# A nanobody against ribosomal protein uS8

A helix-borne tryptophan, with a phenylalanine and an arginine nearby, marks this site on the eukaryotic small ribosomal subunit protein uS8z/uS8w. The binder is a 123-residue nanobody. All structures and outcomes here are computed rather than measured, and real binding may differ.

Target sequence: MVRISVLNDALKSMYNAEKRGKRQVMIRPSSKVIIKFLIVMQKHGYIGEFEYVDDHRSGKIVVELNGRLNKCGVISPRFDVGVKEIEGWTARLLPSRQFGYIVLTTSAGIMDHEEARRKNVGGKVLGFFY

Starting nanobody: QVQLQESGGGLVQAGGSLRLSCTTSGFTSNLLILSWFRQAPGEEREFVGAIVLFGGITDYADSVKGRFTISRDNAKNTFYLQMNSLKTEDTAVYYCAALAENPEDPGFLYQYWGQGTQVTVSS

Numbering runs sequentially along each chain and follows no antibody scheme. The tryptophan is target W89, which faces the nanobody's CDR2 loop along with target F79 and R92. CDR3 extends toward target N8, K12 and Y15, while framework residues meet the target's N terminus. Each candidate makes one substitution in the best design so far and is compared with it.

## CDR1 and CDR2 around target F79, W89 and R92

L32I changes a CDR1 leucine that rests against target R92 and L93. Once it is introduced, the predicted interaction weakens, and the starting design stays. The candidate has no reliable pose from which to read new contacts. Isoleucine branches closer to the backbone, which may fit this helix surface less well.

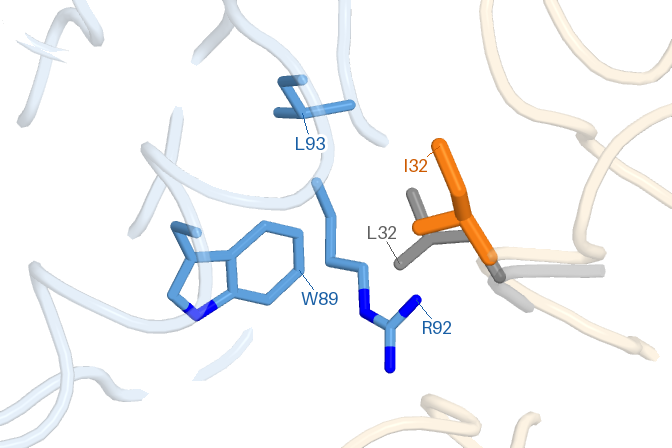
L32I near target W89, R92 and L93, with the old side chain gray, the new one orange and target residues blue. Only one of the repeated predictions is pictured each time, with dashes for its possible hydrogen bonds; some don't hold up in repeat predictions, and the text doesn't count them.

F54I replaces a CDR2 ring that lies across target G88, W89 and R92. The consequence is far worse predicted binding, with no dependable placement of the nanobody. Glycine leaves an open patch on a helix, and a flat ring probably covers that patch better than a short, branched chain.

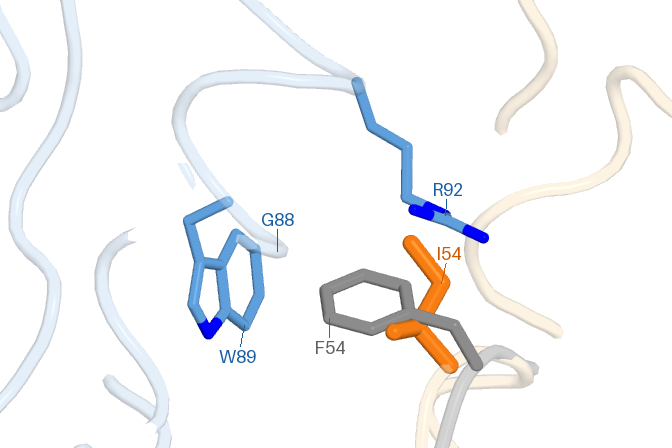
F54I laid onto the earlier design's pose, with target G88, W89 and R92.

A50N puts an amide where a CDR2 methyl group meets target P77 and F79. With this substitution, the binder is expected to grip far more loosely. Its new contacts are uncertain, but asparagine may be too large or too polar for a close fit against those rings.

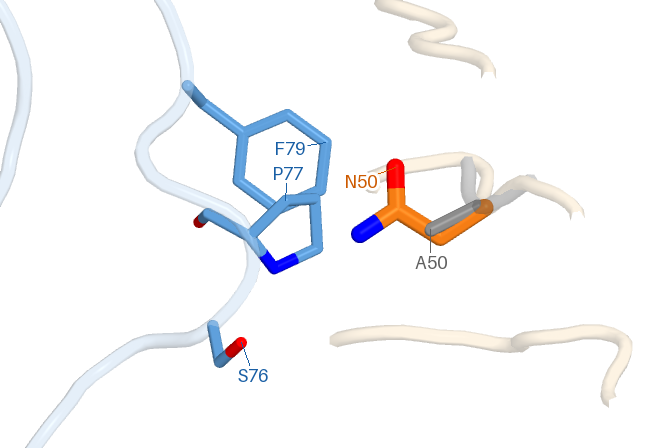
A50N laid onto the earlier design's pose, with target S76, P77 and F79.

I51F enlarges a CDR2 residue that only grazes target F79. Predicted binding drops sharply, and no trustworthy pose emerges. So slight a contact does not explain the loss; the ring may disturb the nanobody's own packing beneath the loop.

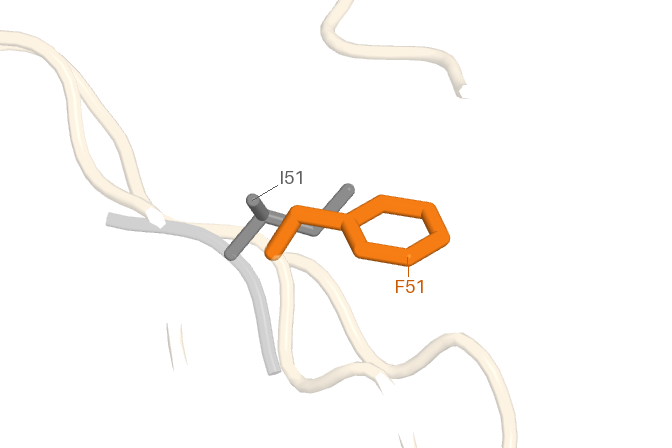
I51F, with no target residue close enough to be drawn.

## CDR3 beside target R92 to L94

N102E lengthens and adds negative charge to a residue in marginal contact with target K71, R92, L93, L94 and Y130. This candidate's computed binding is weaker than that of the best design so far. The glutamate cannot be placed reliably, but nearby positive charges are apparently not enough to make an acid useful here.

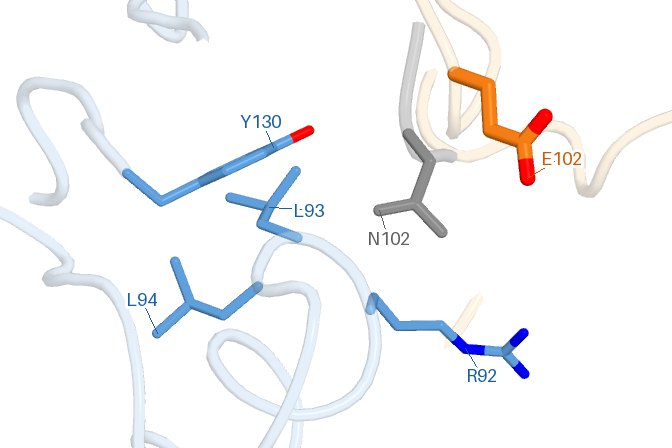
N102E with target R92, L93, L94 and Y130.

## CDR2 over the aromatic patch

V52I adds a carbon to a valine that sits against target F79 and W89. The modelled binder is likely looser than the best design so far, and its pose is unresolved. Isoleucine keeps valine's branch next to the backbone, which may force the added bulk in an awkward direction.

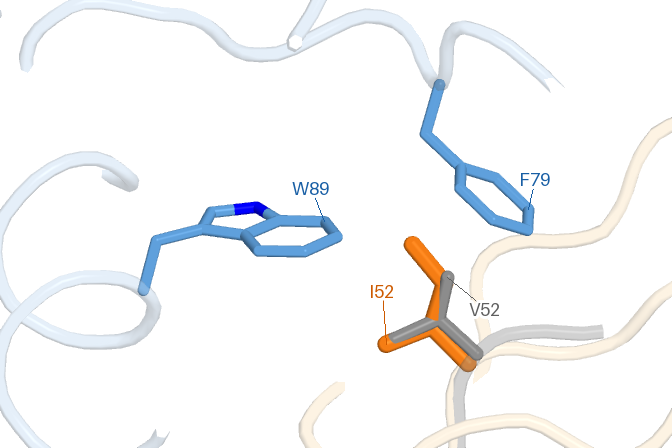
V52I with target F79 and W89.

F54L puts leucine in place of the ring covering target G88, W89 and R92. Once it is introduced, the predicted interaction weakens greatly. No new contacts can be assigned, but the result suggests that hydrophobic character alone cannot replace a broad aromatic face.

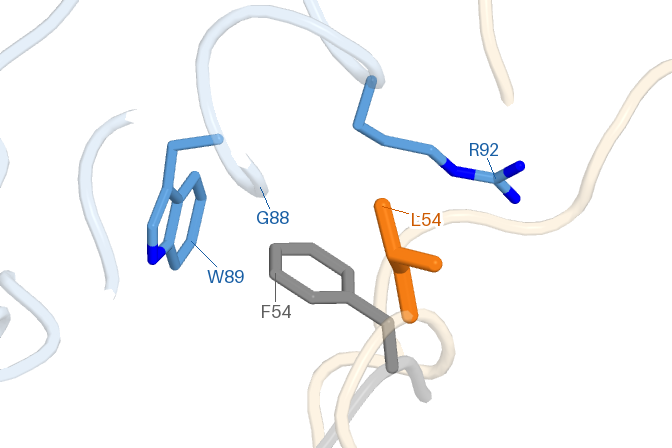
F54L with target G88, W89 and R92.

A50Y swaps the methyl group beside target P77 and F79 for a phenol ring. Computed binding worsens greatly, and the complex has no well-defined arrangement. Asparagine and tyrosine differ chemically but are both larger than alanine, so crowding is the simplest inference.

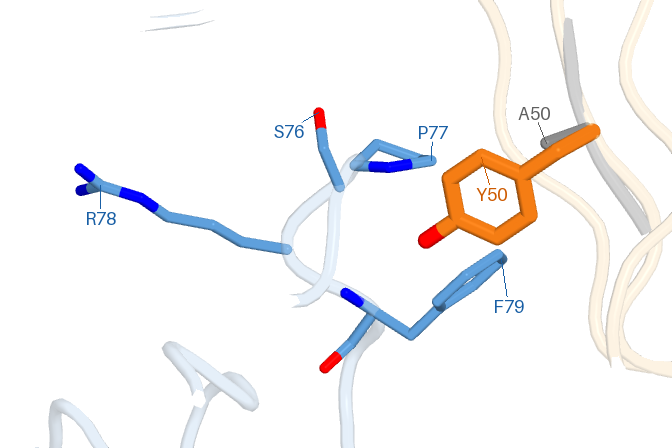
A50Y laid onto the earlier design's pose, with target S76, P77, R78 and F79.

F54P places proline where phenylalanine meets target G88, W89 and R92. The binder is then expected to hold the target far more loosely, and its position is uncertain. Proline removes the aromatic surface and may also distort the CDR2 turn.

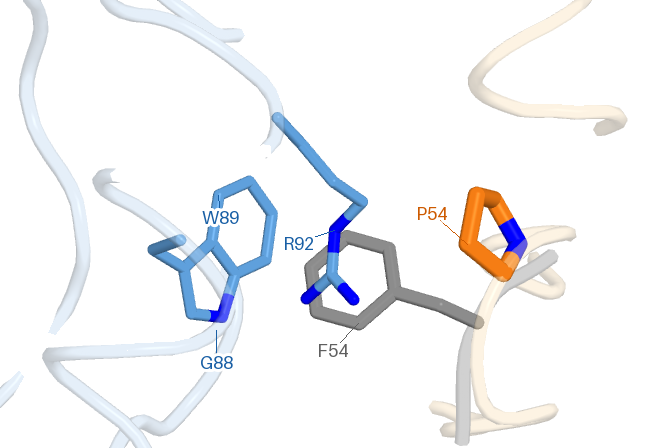
F54P with target G88, W89 and R92.

F54M exchanges the same ring, against target G88, W89 and R92, for a flexible sulfur-containing chain. Predicted binding falls steeply, again without a credible pose. Methionine has comparable reach, so the missing property is probably the ring's flat, rigid shape.

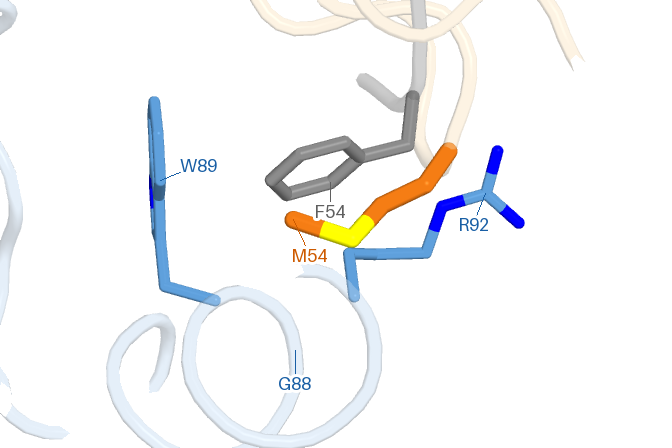
F54M with target G88, W89 and R92.

## CDR3 along the N-terminal helix

L109Y replaces a leucine that leans on target N8. This candidate's predicted binding is weaker than that of the best design so far. Where the tyrosine settles is unclear, though its longer, stiffer side chain may be hard to accommodate beside the helix.

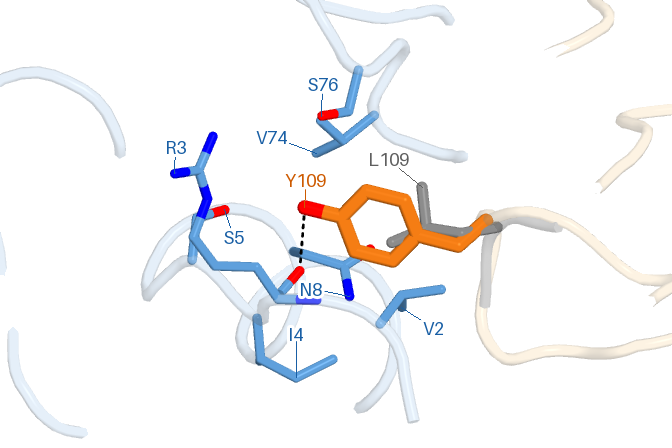
L109Y with target residues including I4, N8, V74 and S76.

D105V removes the charge from a residue that just brushes target Y15. The prediction is a looser binder with no reliable pose, so the starting design remains the best so far. Target contacts offer little explanation; aspartate may simply suit the loop's shape or its exposure to water better than valine.

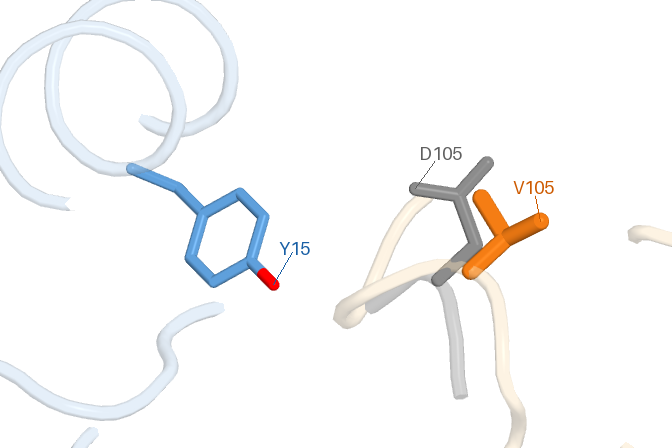
D105V with target Y15.

## CDR2 from target W89 to D80

V52L lengthens the valine that touches target F79 and W89 and moves its branch outward. Once it is introduced, the predicted interaction strengthens, and the substitution is carried forward. Leucine contacts the same target residues, so the gain probably comes from a better fit. Its isomer isoleucine has the opposite effect, which points to branch position more than size.

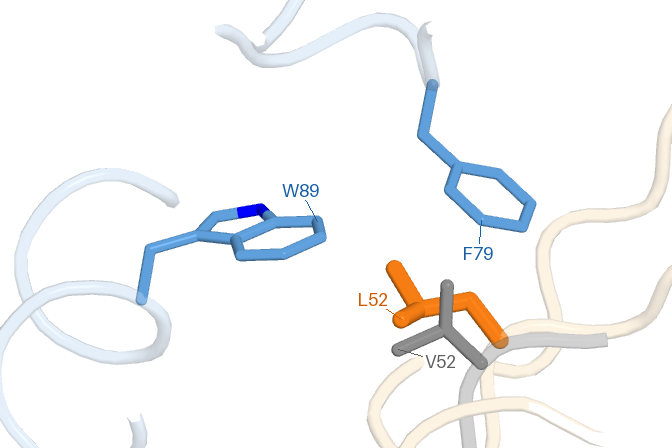
V52L with target F79 and W89.

F54I, now in the design carrying L52, again replaces the ring over target G88, W89 and R92. The result is much worse computed binding and an undetermined pose, so binder F54 stays. The nearby leucine apparently cannot make up for the missing aromatic surface.

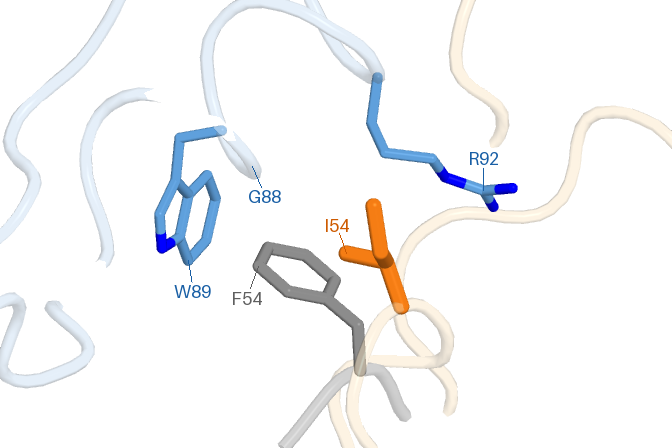
F54I with target G88, W89 and R92.

G55L adds a side chain at a CDR2 position with no consistent target contact. With it, the binder is expected to grip more tightly, and G55L joins V52L in the best design so far. The leucine lies against target E85, plausibly using the nonpolar stem of the glutamate. Elsewhere, binder F108 gains contact with target L11 and Y15, and binder W113 with target V2, so some of the benefit may come from a small reseating of the nanobody.

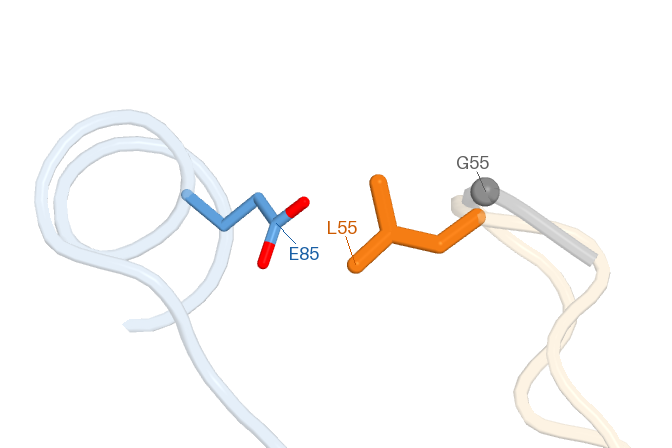
G55L with target E85.

I57K puts a positive charge where isoleucine only skims target F79 and D80. Predicted binding goes up, and the substitution is kept. The lysine forms a hydrogen bond to the backbone of target D80 and a salt bridge with target E85. A long side chain ending in an amine suits this acidic edge, and its bonds appear to outweigh the loss of a backbone hydrogen bond between binder E104 and target K71.

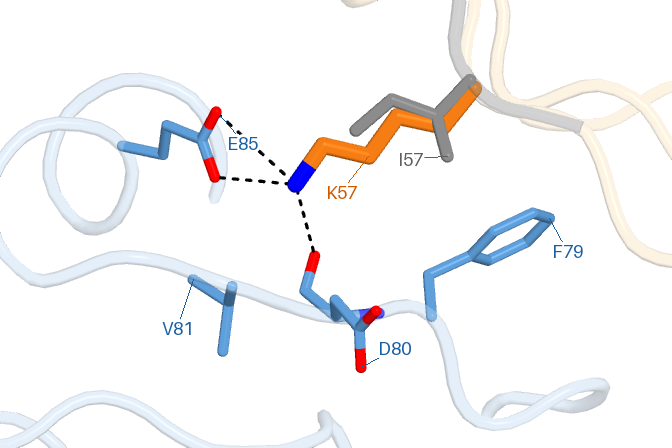
I57K with target F79, D80, V81 and E85.

## CDR3 at target Y15 and K71

P106Q replaces a proline nestled against target Y15 and K71. This candidate's predicted binding is about level with that of the best design so far, and it is not adopted. Glutamine makes no lasting target contact, but binder E104 regains its backbone hydrogen bond to target K71. The lost packing and the recovered bond may roughly cancel.

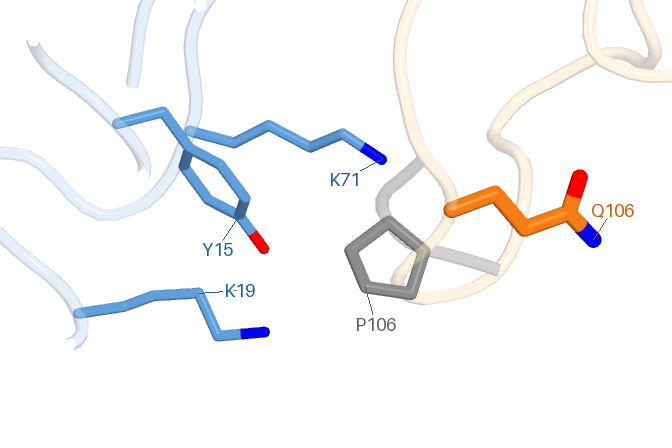
P106Q with target Y15, K19 and K71.

## The whole interface

The best design overall carries V52L, G55L and I57K, all in CDR2. It is predicted to bind far better than the starting nanobody, and its interface is modelled with confidence.

Final nanobody: QVQLQESGGGLVQAGGSLRLSCTTSGFTSNLLILSWFRQAPGEEREFVGAILLFLGKTDYADSVKGRFTISRDNAKNTFYLQMNSLKTEDTAVYYCAALAENPEDPGFLYQYWGQGTQVTVSS

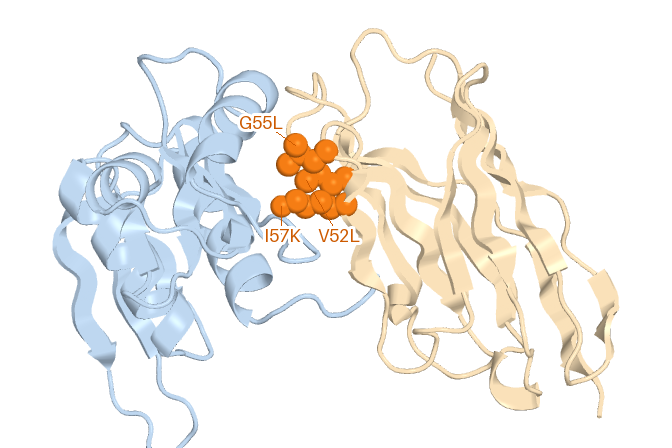
The final complex, with the target pale blue, the binder pale orange and the side chains that differ from the start as orange spheres.

## What this target wants from a binder

The predictions favor a CDR2 shaped closely to the target's aromatic patch. Binder position 54 wants phenylalanine over target G88, W89 and R92, although other aromatics are untested. Position 52 prefers leucine against target F79 and W89, and position 50 prefers a small alanine beside target P77. At the acidic edge, the favored residues are leucine at 55, against target E85, and lysine at 57, reaching both E85 and the D80 backbone.

The rest of the modelled interface is inherited from the starting sequence. Binder L32, E101 and N102 engage target R92 through packing, a salt bridge and a bond between backbones, respectively. Binder F108 lies against target K12 and Y15, while binder L109 now meets target I4, I75 and S76, and binder Y110 bonds to the backbone of that serine. Binder I33 and F47 cover target F79 and P77, and other framework residues contact target M1 and V2. Most of these positions are never varied, so their preferences remain open.

The predictions weigh most heavily against nonaromatic replacements at binder position 54, larger side chains at 50 and phenylalanine at 51. They also disfavor isoleucine at 32 or 52, glutamate at 102, valine at 105 and tyrosine at 109. Sparse contact alone does not make a position safe to change: at the rim, the predictions favor side chains that reach a specific, chemically suitable partner.